Biochemist: The target is a C2 domain-containing protein from Pinidae.

Target sequence: MDSQYIGLLKVAVIRGTNLVATDLLNTTSDPYVMVSLGKQTVKTRTVKRSLNPEWDDELTVGVPSPTVQLKVEVMDKDRFSKDEFLGGTKVDLEPFVTIAMKYHKETTNNNMRDHKKVKEIGRVLASQHSELVKDSPILCKGGKVQQNLHLKLNDAKSGEIEIELTWVHIN

Starting minibinder: QDIDVERKDEDTLKAKVTFEDDEKGRTLSLENEVSSEEEIKQFKKLLALILKESGFSPEEIEEVAALLQERFDEAMQQ

Co-folded model of the target and the binder:
């Protein structure tokens, strides 16, 4: 039985900004983040009473193919009622996964080992991806392929979220 | 740590694995829906890979896998 996963994706959920308030006084929320890929769902801890939460939480999901979308949803935790959606977005992983797999293959085949430099190996443009607040370079840092994404939250009056992707190759 | 498996419908189980260890700084929150023994096997394989990447020892991974299988067995009897 072959693994259905081509790699792991680490998702550092760094912070949110200017999130929608959902309490009766319309002043705050208890946000957490759900990250989904296919049938997988992973969640951050909850940051209580903040519209600008700093989760700094790292989640991991398995990647079955380059053509999947990462769903990112911000929720308000409520003890006695249904958790409320505060906004979300979908991230096309294909540019990141494709470049990460290409980089791994090239370094293995060409025996290139300069792990000291930060190198831009790709870029996703905000002009072509409406969910991005700004252009998002794909970097190689210390032999790791990473991408920081600053994302707009859809279906909400306001809010942005910053995440960082790291590729983990599996044989 | 919390490992839970519940029946979602006739064909589908939902597995939830949550682990938080403030003393070692290891966290995990993973949910997955499975509808076959092959999907259960693939979920267990995924979980092992994630735990290894998160710094869990082989012994810890085996203990989690055994608990997860026990929860699956209990849910399938319903």
């Amino acid at each position: 039985m072959d693994s259905q996963y081509i790699g792991l994706l680490k998702v550092a959920v760094i912070r949110g900004t200017n999130l929608v308030a959902t309490d009766l006084l319309n002043t705050t929320s208890d946000p957490y983040v759900m990250v989904s890929l296919g049938k997988q769902t992973v969640k951050t801890r909850t940051v209580k009473r903040s519209l600008n939460p700093e989760w700094d939480d790292e989640l991991t999901v398995g990647v079955p193919s380059p053509t999947v979308q990462l769903k990112v949803e911000v929720m308000d935790k409520d003890r006695f009622s249904k958790d409320e959606f505060l906004g979300g977005t979908k991230v096309d992983l294909e540019p990141f996964v494709t470049i990460a797999m290409k980089y791994h293959k090239e370094t293995t085949n060409n025996n290139m080992r300069d792990h000291k430099k930060v190198k831009e190996i790709g870029r996703v443009l905000a002009s072509q991806h409406s969910e991005l607040v700004k252009d998002s370079p794909i970097l190689c840092k210390g032999g790791k392929v990473q991408q920081n994404l600053h994302l707009k939250l859809n279906d909400a009056k306001s809010g942005e979220i910053e995440i960082e992707l790291t590729w983990v190759h599996i044989n | 740590q919390d490992i839970d498996v519940e029946r979602k419908d006739e064909d589908t189980l939902k597995a939830k694995v949550t682990f938080e260890d403030d003393e070692k700084g290891r966290t995990l929150s993973l949910e997955n829906e499975v509808s076959s023994e092959e999907e259960i096997k693939q979920f267990k394989k995924l979980l092992a890979l994630i735990l290894k990447e998160s710094g869990f020892s082989p012994e810890e991974i085996e203990e989690v896998a055994a608990l997860l299988q026990e929860r699956f067995d209990e849910a399938m009897q319903q």

All structures and binding effects here are computed, not measured.

Does binding go down after the swaps E38D, E39D, K41L and E53Q?

Structural biologist: Yes, predicted binding falls steeply, and no reliable pose emerges. In the starting binder's first helix, E39 and E53 form salt bridges with target K39 and K10. Shortening one acid and neutralizing the other may undermine both.

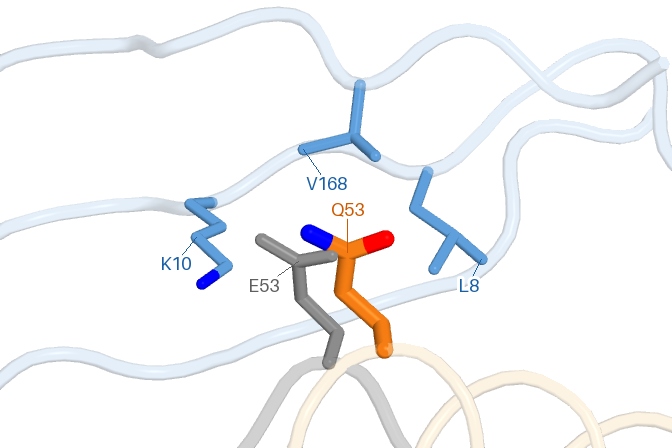
E53Q beside target L8, K10 and V168, with the old side chain gray, the new one orange and target residues blue. Here and below, any dashes link polar atoms that lie close in one sampled model; the text goes by what most predictions agree on, which may be fewer bonds.

Biochemist: Do N32E, E33Q and L49I make a stronger partner than the current lead?

Structural biologist: No, a weaker one is predicted. On the first helix, I49 keeps target L8 and adds M1 and I170, but binder L30, on the third strand, loses target V42. Extra contacts need not mean a better fit.

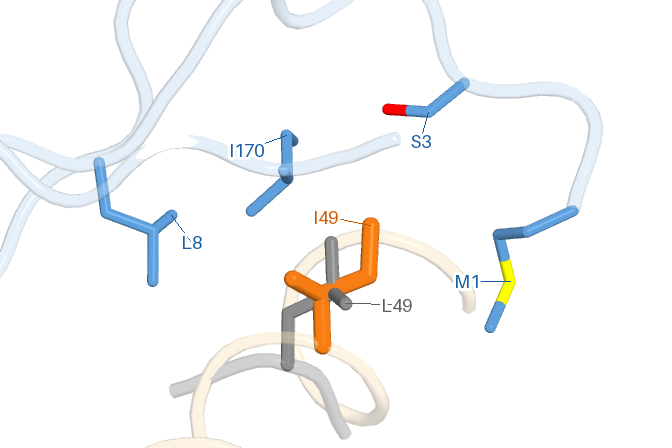
L49I with target M1, S3, L8 and I170.

Biochemist: How would you describe the impact of E33T, S35A, E39Q and L49Y?

Structural biologist: Negative, by prediction. Binder Y49 reaches target I170 as well as L8, but neutral Q39 gives up the salt bridge to target K39, a plausible cost.

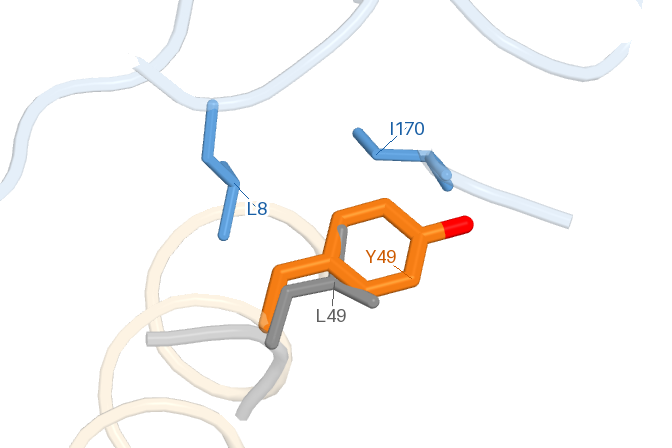
L49Y with target L8 and I170.

Biochemist: In what direction, if any, do L30V, E33I and L46E move binding?

Structural biologist: Downward, in the model. Binder L46 rests against target Y5 and Q40, whereas charged E46 keeps only Y5, and the shorter V30 loses target V42. The binder shifts, breaking the salt bridge from its E31 to target K43.

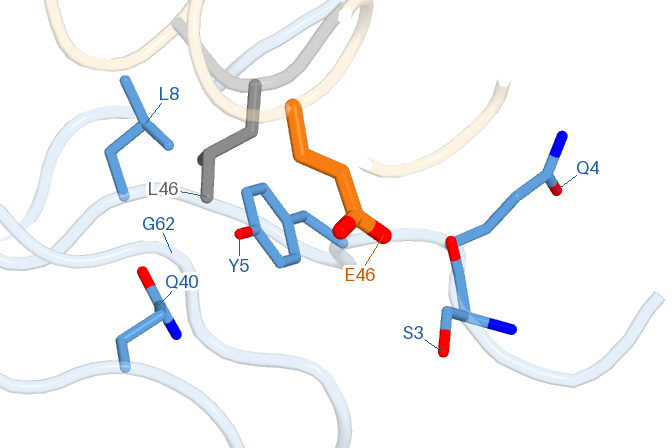
L46E with target S3, Q4, Y5, L8, Q40 and G62.

Biochemist: Are S29V and E39L a help, a hindrance or neither?

Structural biologist: A predicted hindrance. On the third strand, V29 gains a backbone hydrogen bond with target T41, but leucine cannot replace the salt bridge to target K39, and the bridge to K43 goes too.

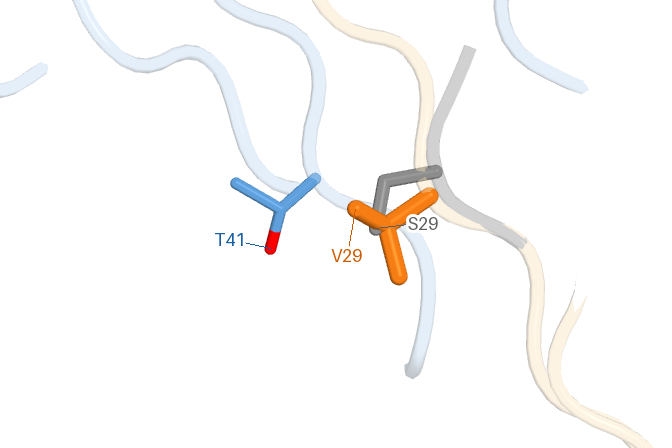
S29V near target T41, with the old binder laid onto the new pose.

Biochemist: After S29R and S35D, does binding go down?

Structural biologist: No, it is predicted to go up, making this candidate the current lead. Both serines only graze the target. Now R29 pairs its backbone with target K43, lies against R45 and forms a salt bridge with D57, while loop residue D35 forms another with target K39. Both new charges find partners, so either swap could be responsible.

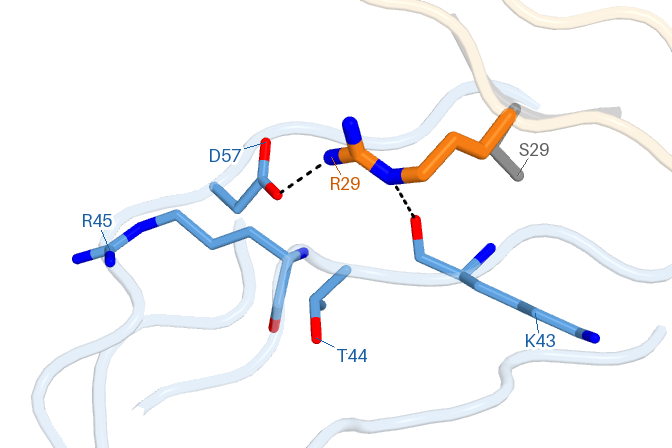
S29R with target K43, T44, R45 and D57.

Biochemist: Do D35S, E39K, Q42M and E53K give the target a stronger partner?

Structural biologist: No, a far weaker one is expected, with no dependable pose. The acids facing target K39 and K10 disappear, and the new lysines probably repel those residues. Methionine also lacks the amide with which binder Q42 can hydrogen-bond to the backbone of target Q4.

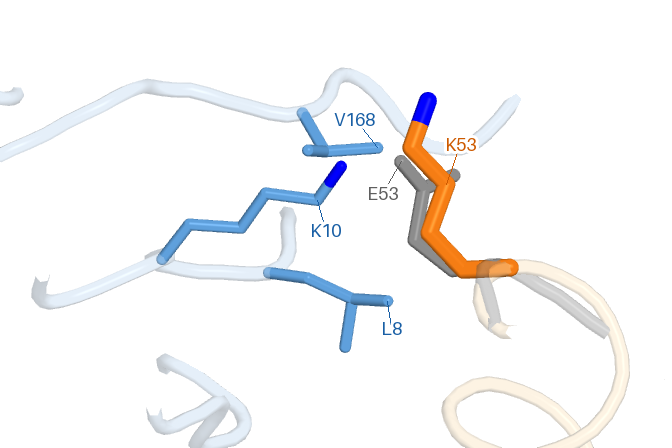
E53K laid onto the earlier pose, with target L8, K10 and V168.

Biochemist: What is the impact of E33L, K45V and E53V?

Structural biologist: Strongly negative, as computed. Binder V53 still touches target L8 and V168 but cannot pair with K10. On the same helix, V45 loses the lysine's hydrogen bond to the backbone of target D2. This candidate cannot separate those costs.

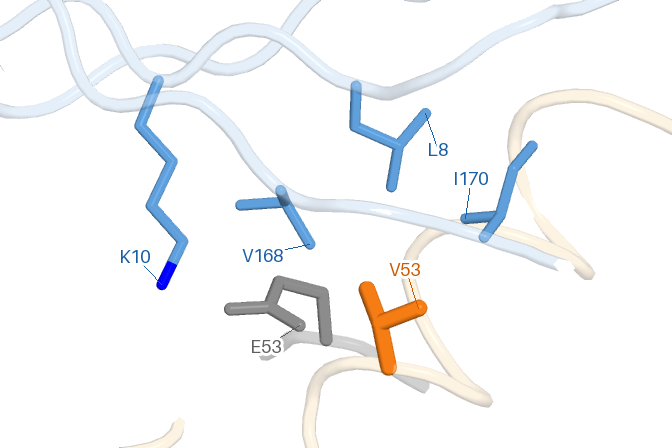
E53V with target L8, K10, V168 and I170.

Biochemist: Which way do E31D, N32G, E39K and L49V move binding?

Structural biologist: Sharply downward in the prediction, which cannot place the binder reliably. The lead's E31 and N32 hydrogen-bond to the backbone of target T41 and Q40. Glycine may loosen that strand, while the new lysine would face target K39, a like charge.

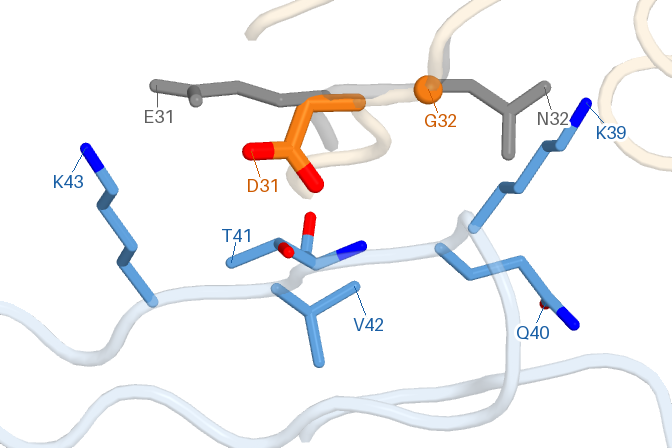
E31D and N32G laid onto the earlier pose, with target K39 through K43.

Biochemist: What is your verdict on K45L and L46E?

Structural biologist: A large predicted hindrance, with the pose uncertain. Leucine cannot supply the lysine's side-chain hydrogen bonding near target D2, and glutamate probably pays to shed water where binder L46 sits against target Y5.

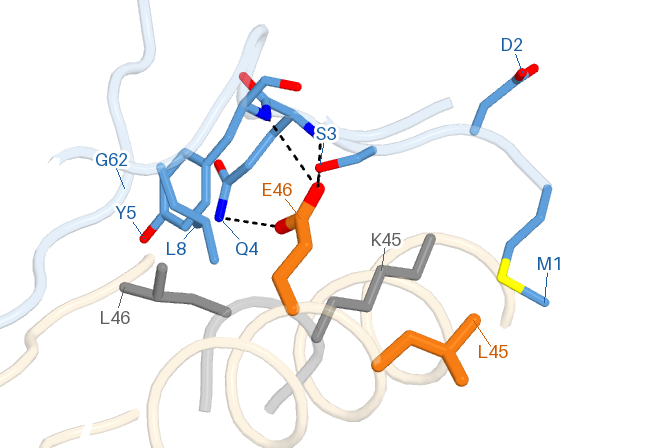
K45L and L46E with target M1 through Y5, L8 and G62.

Biochemist: Does binding drop with L30T, N32S and L46E?

Structural biologist: Yes, modelled binding drops heavily, and no convincing complex forms. The leucines that meet target V42 and Y5 both become polar, which likely weakens hydrophobic contact from strand and helix at once.

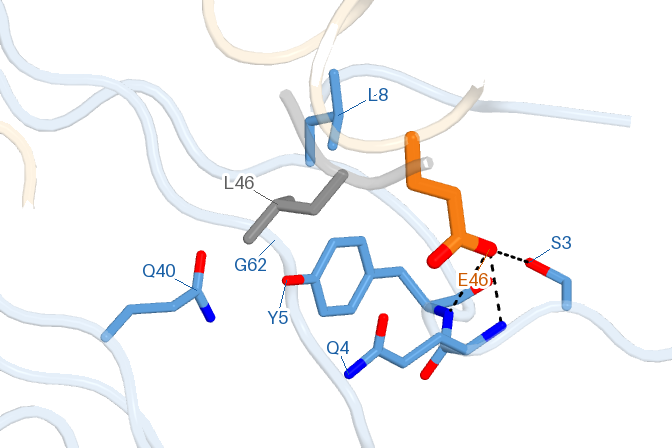
L46E with target S3, Q4, Y5, L8, Q40 and G62.

Biochemist: Do L30P and E33V make a stronger partner?

Structural biologist: No, a much weaker one, by prediction. Binder P30 only skims target V42, and binder K14 ends up near the like charge of target K43. Proline lacks a backbone amide hydrogen and may distort the strand.

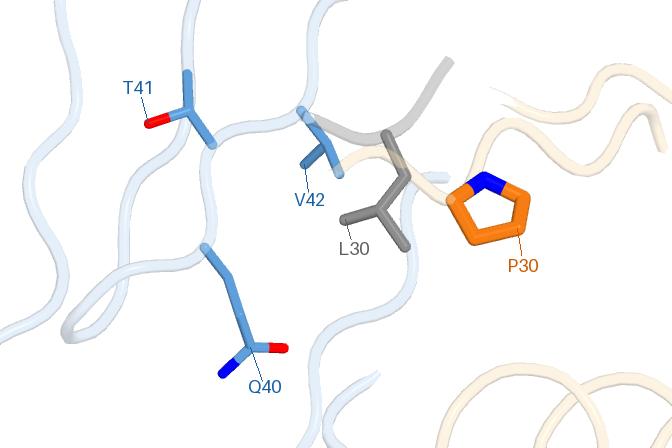
L30P with target Q40, T41 and V42.

Biochemist: How do R29K, D35N and E39A affect binding?

Structural biologist: Very negatively, the model suggests. Binder K29 keeps the salt bridge to target D57 but loses the hydrogen bonds to K43, so charge alone seems not to reproduce arginine's role. Both salt bridges to target K39 also vanish.

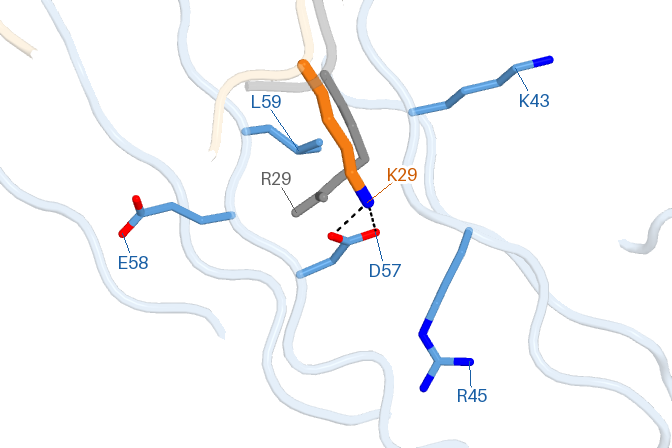
R29K with target K43, R45, D57, E58 and L59, the old binder laid onto the new pose.

Biochemist: In what direction do L30M, E33L and L49M take binding?

Structural biologist: Upward, as predicted, so this becomes the current lead. Where E33 hardly meets target K39, L33 lies against it and adds a backbone hydrogen bond, extending the strand pairing. Flexible M49 adds target Y5 to L8 and I170. These gains apparently outweigh M30's fainter contact with target V42.

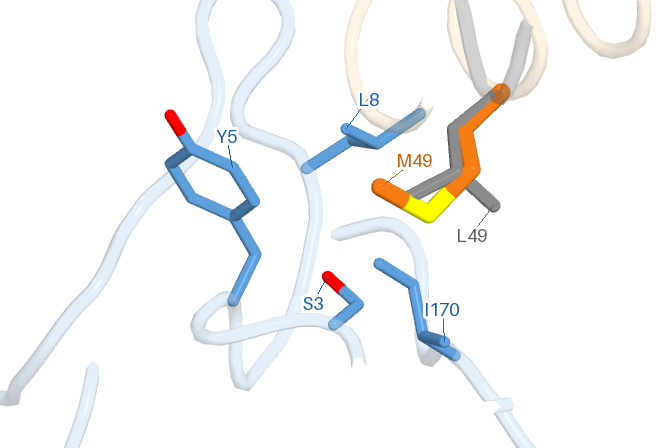
L49M with target S3, Y5, L8 and I170.

Biochemist: Do R29Y, Q42E and E53Y help or hinder?

Structural biologist: They are predicted to hinder greatly, leaving no trustworthy pose. The tyrosines cannot form the salt bridges to target D57 and K10, and glutamate cannot donate glutamine's hydrogen bonds to the backbone of target D2 and Q4.

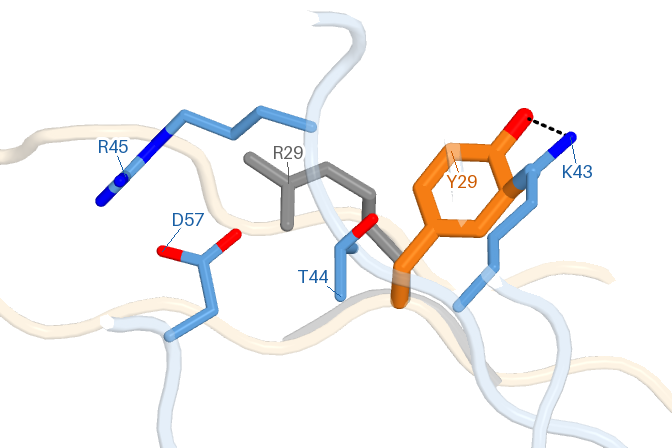
R29Y with target K43, T44, R45 and D57.

Biochemist: Does binding fall after R29S, N32R, L46F and E53K?

Structural biologist: Yes, computed binding falls, and the binder docks differently. Its F46 spreads across target Y5, L8 and T60 through G62, but S29 leaves target K43 and D57 for K10, and K53 moves to target I170 and N171. The broader aromatic contact apparently does not make up for the lost salt bridges.

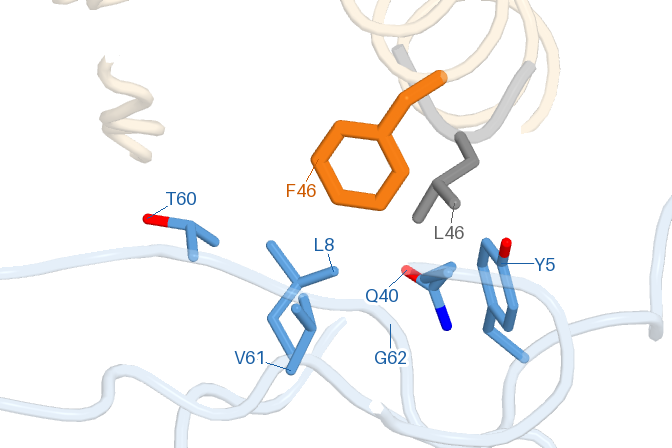
L46F with target Y5, L8, Q40, T60, V61 and G62.

Biochemist: Do E53V and A65L give a stronger partner than the current lead?

Structural biologist: No, a weaker one is expected. Binder V53 retains target L8 but loses V168 and the K10 salt bridge. Position 65, on the second helix, makes no lasting target contact either way, so E53V is the likelier cause.

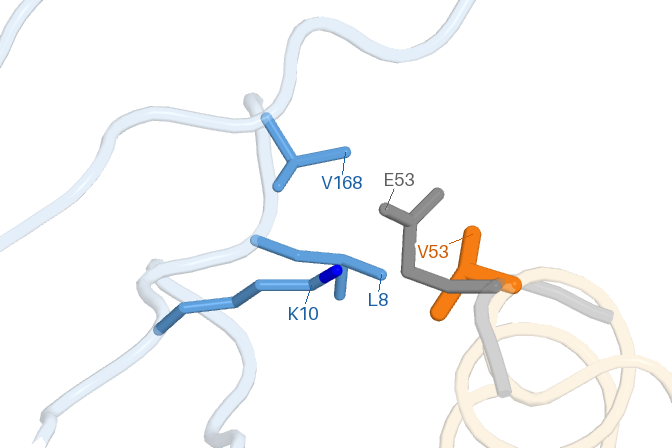
E53V with target L8, K10 and V168.

Biochemist: How would you describe the impact of D4E, V17I, K45V and S54Q?

Structural biologist: Positive, by prediction, and this candidate takes the lead. Binder V45 settles against target M1, replacing a lysine that by now only brushes D2 and S3. Binder Q54 just reaches target T60, while E4 and I17, on the first two strands, make no stable contact. These small changes do not clearly explain the gain.

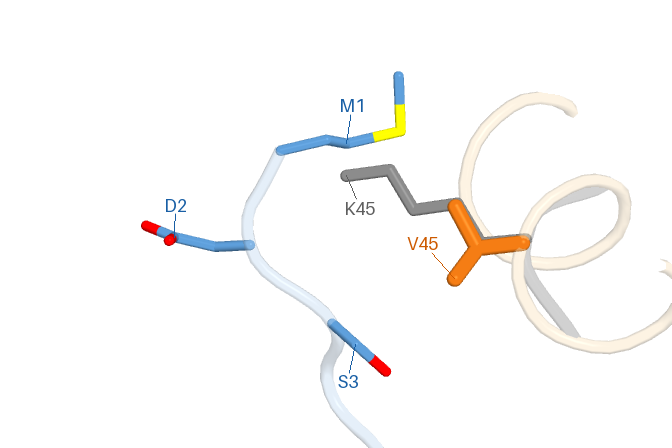
K45V with target M1, D2 and S3.

Biochemist: Which design is best overall?

Structural biologist: That last candidate, predicted to bind far better than the start. It carries D4E, V17I, S29R, L30M, E33L, S35D, K45V, L49M and S54Q.

Final sequence: QDIEVERKDEDTLKAKITFEDDEKGRTLRMENLVDSEEEIKQFKVLLAMILKEQGFSPEEIEEVAALLQERFDEAMQQ

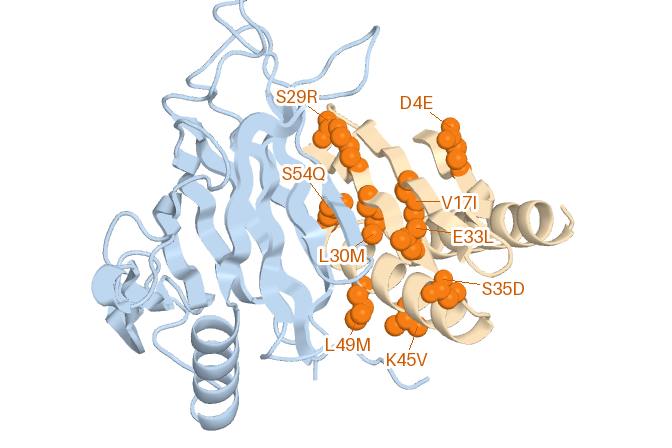
The final complex, with the target pale blue, the binder pale orange and side chains that differ from the start as orange spheres.

Biochemist: What does this target want from a binder?

Structural biologist: The predictions favor a strand whose R29, E31 and L33 pair backbone to backbone with target K43, T41 and K39. Around it they favor matching charges: arginine at binder position 29 for target D57, and acids at 31 for target K43, at 35 and 39 for target K39, and at 53 for target K10.

On the first helix, they favor Q42 for hydrogen bonds to the backbone of target D2 and Q4, and nonpolar L46, M49 and I50 against target Y5, L8, I170 and T60. Valine at 45 can meet target M1, though it appears in both a losing and a winning candidate.

The swaps all come in groups, so individual roles remain inferences. Still, the predictions disfavor removing or reversing the acids that face the target's lysines, replacing R29, charging position 46, and putting proline or glycine in the pairing strand.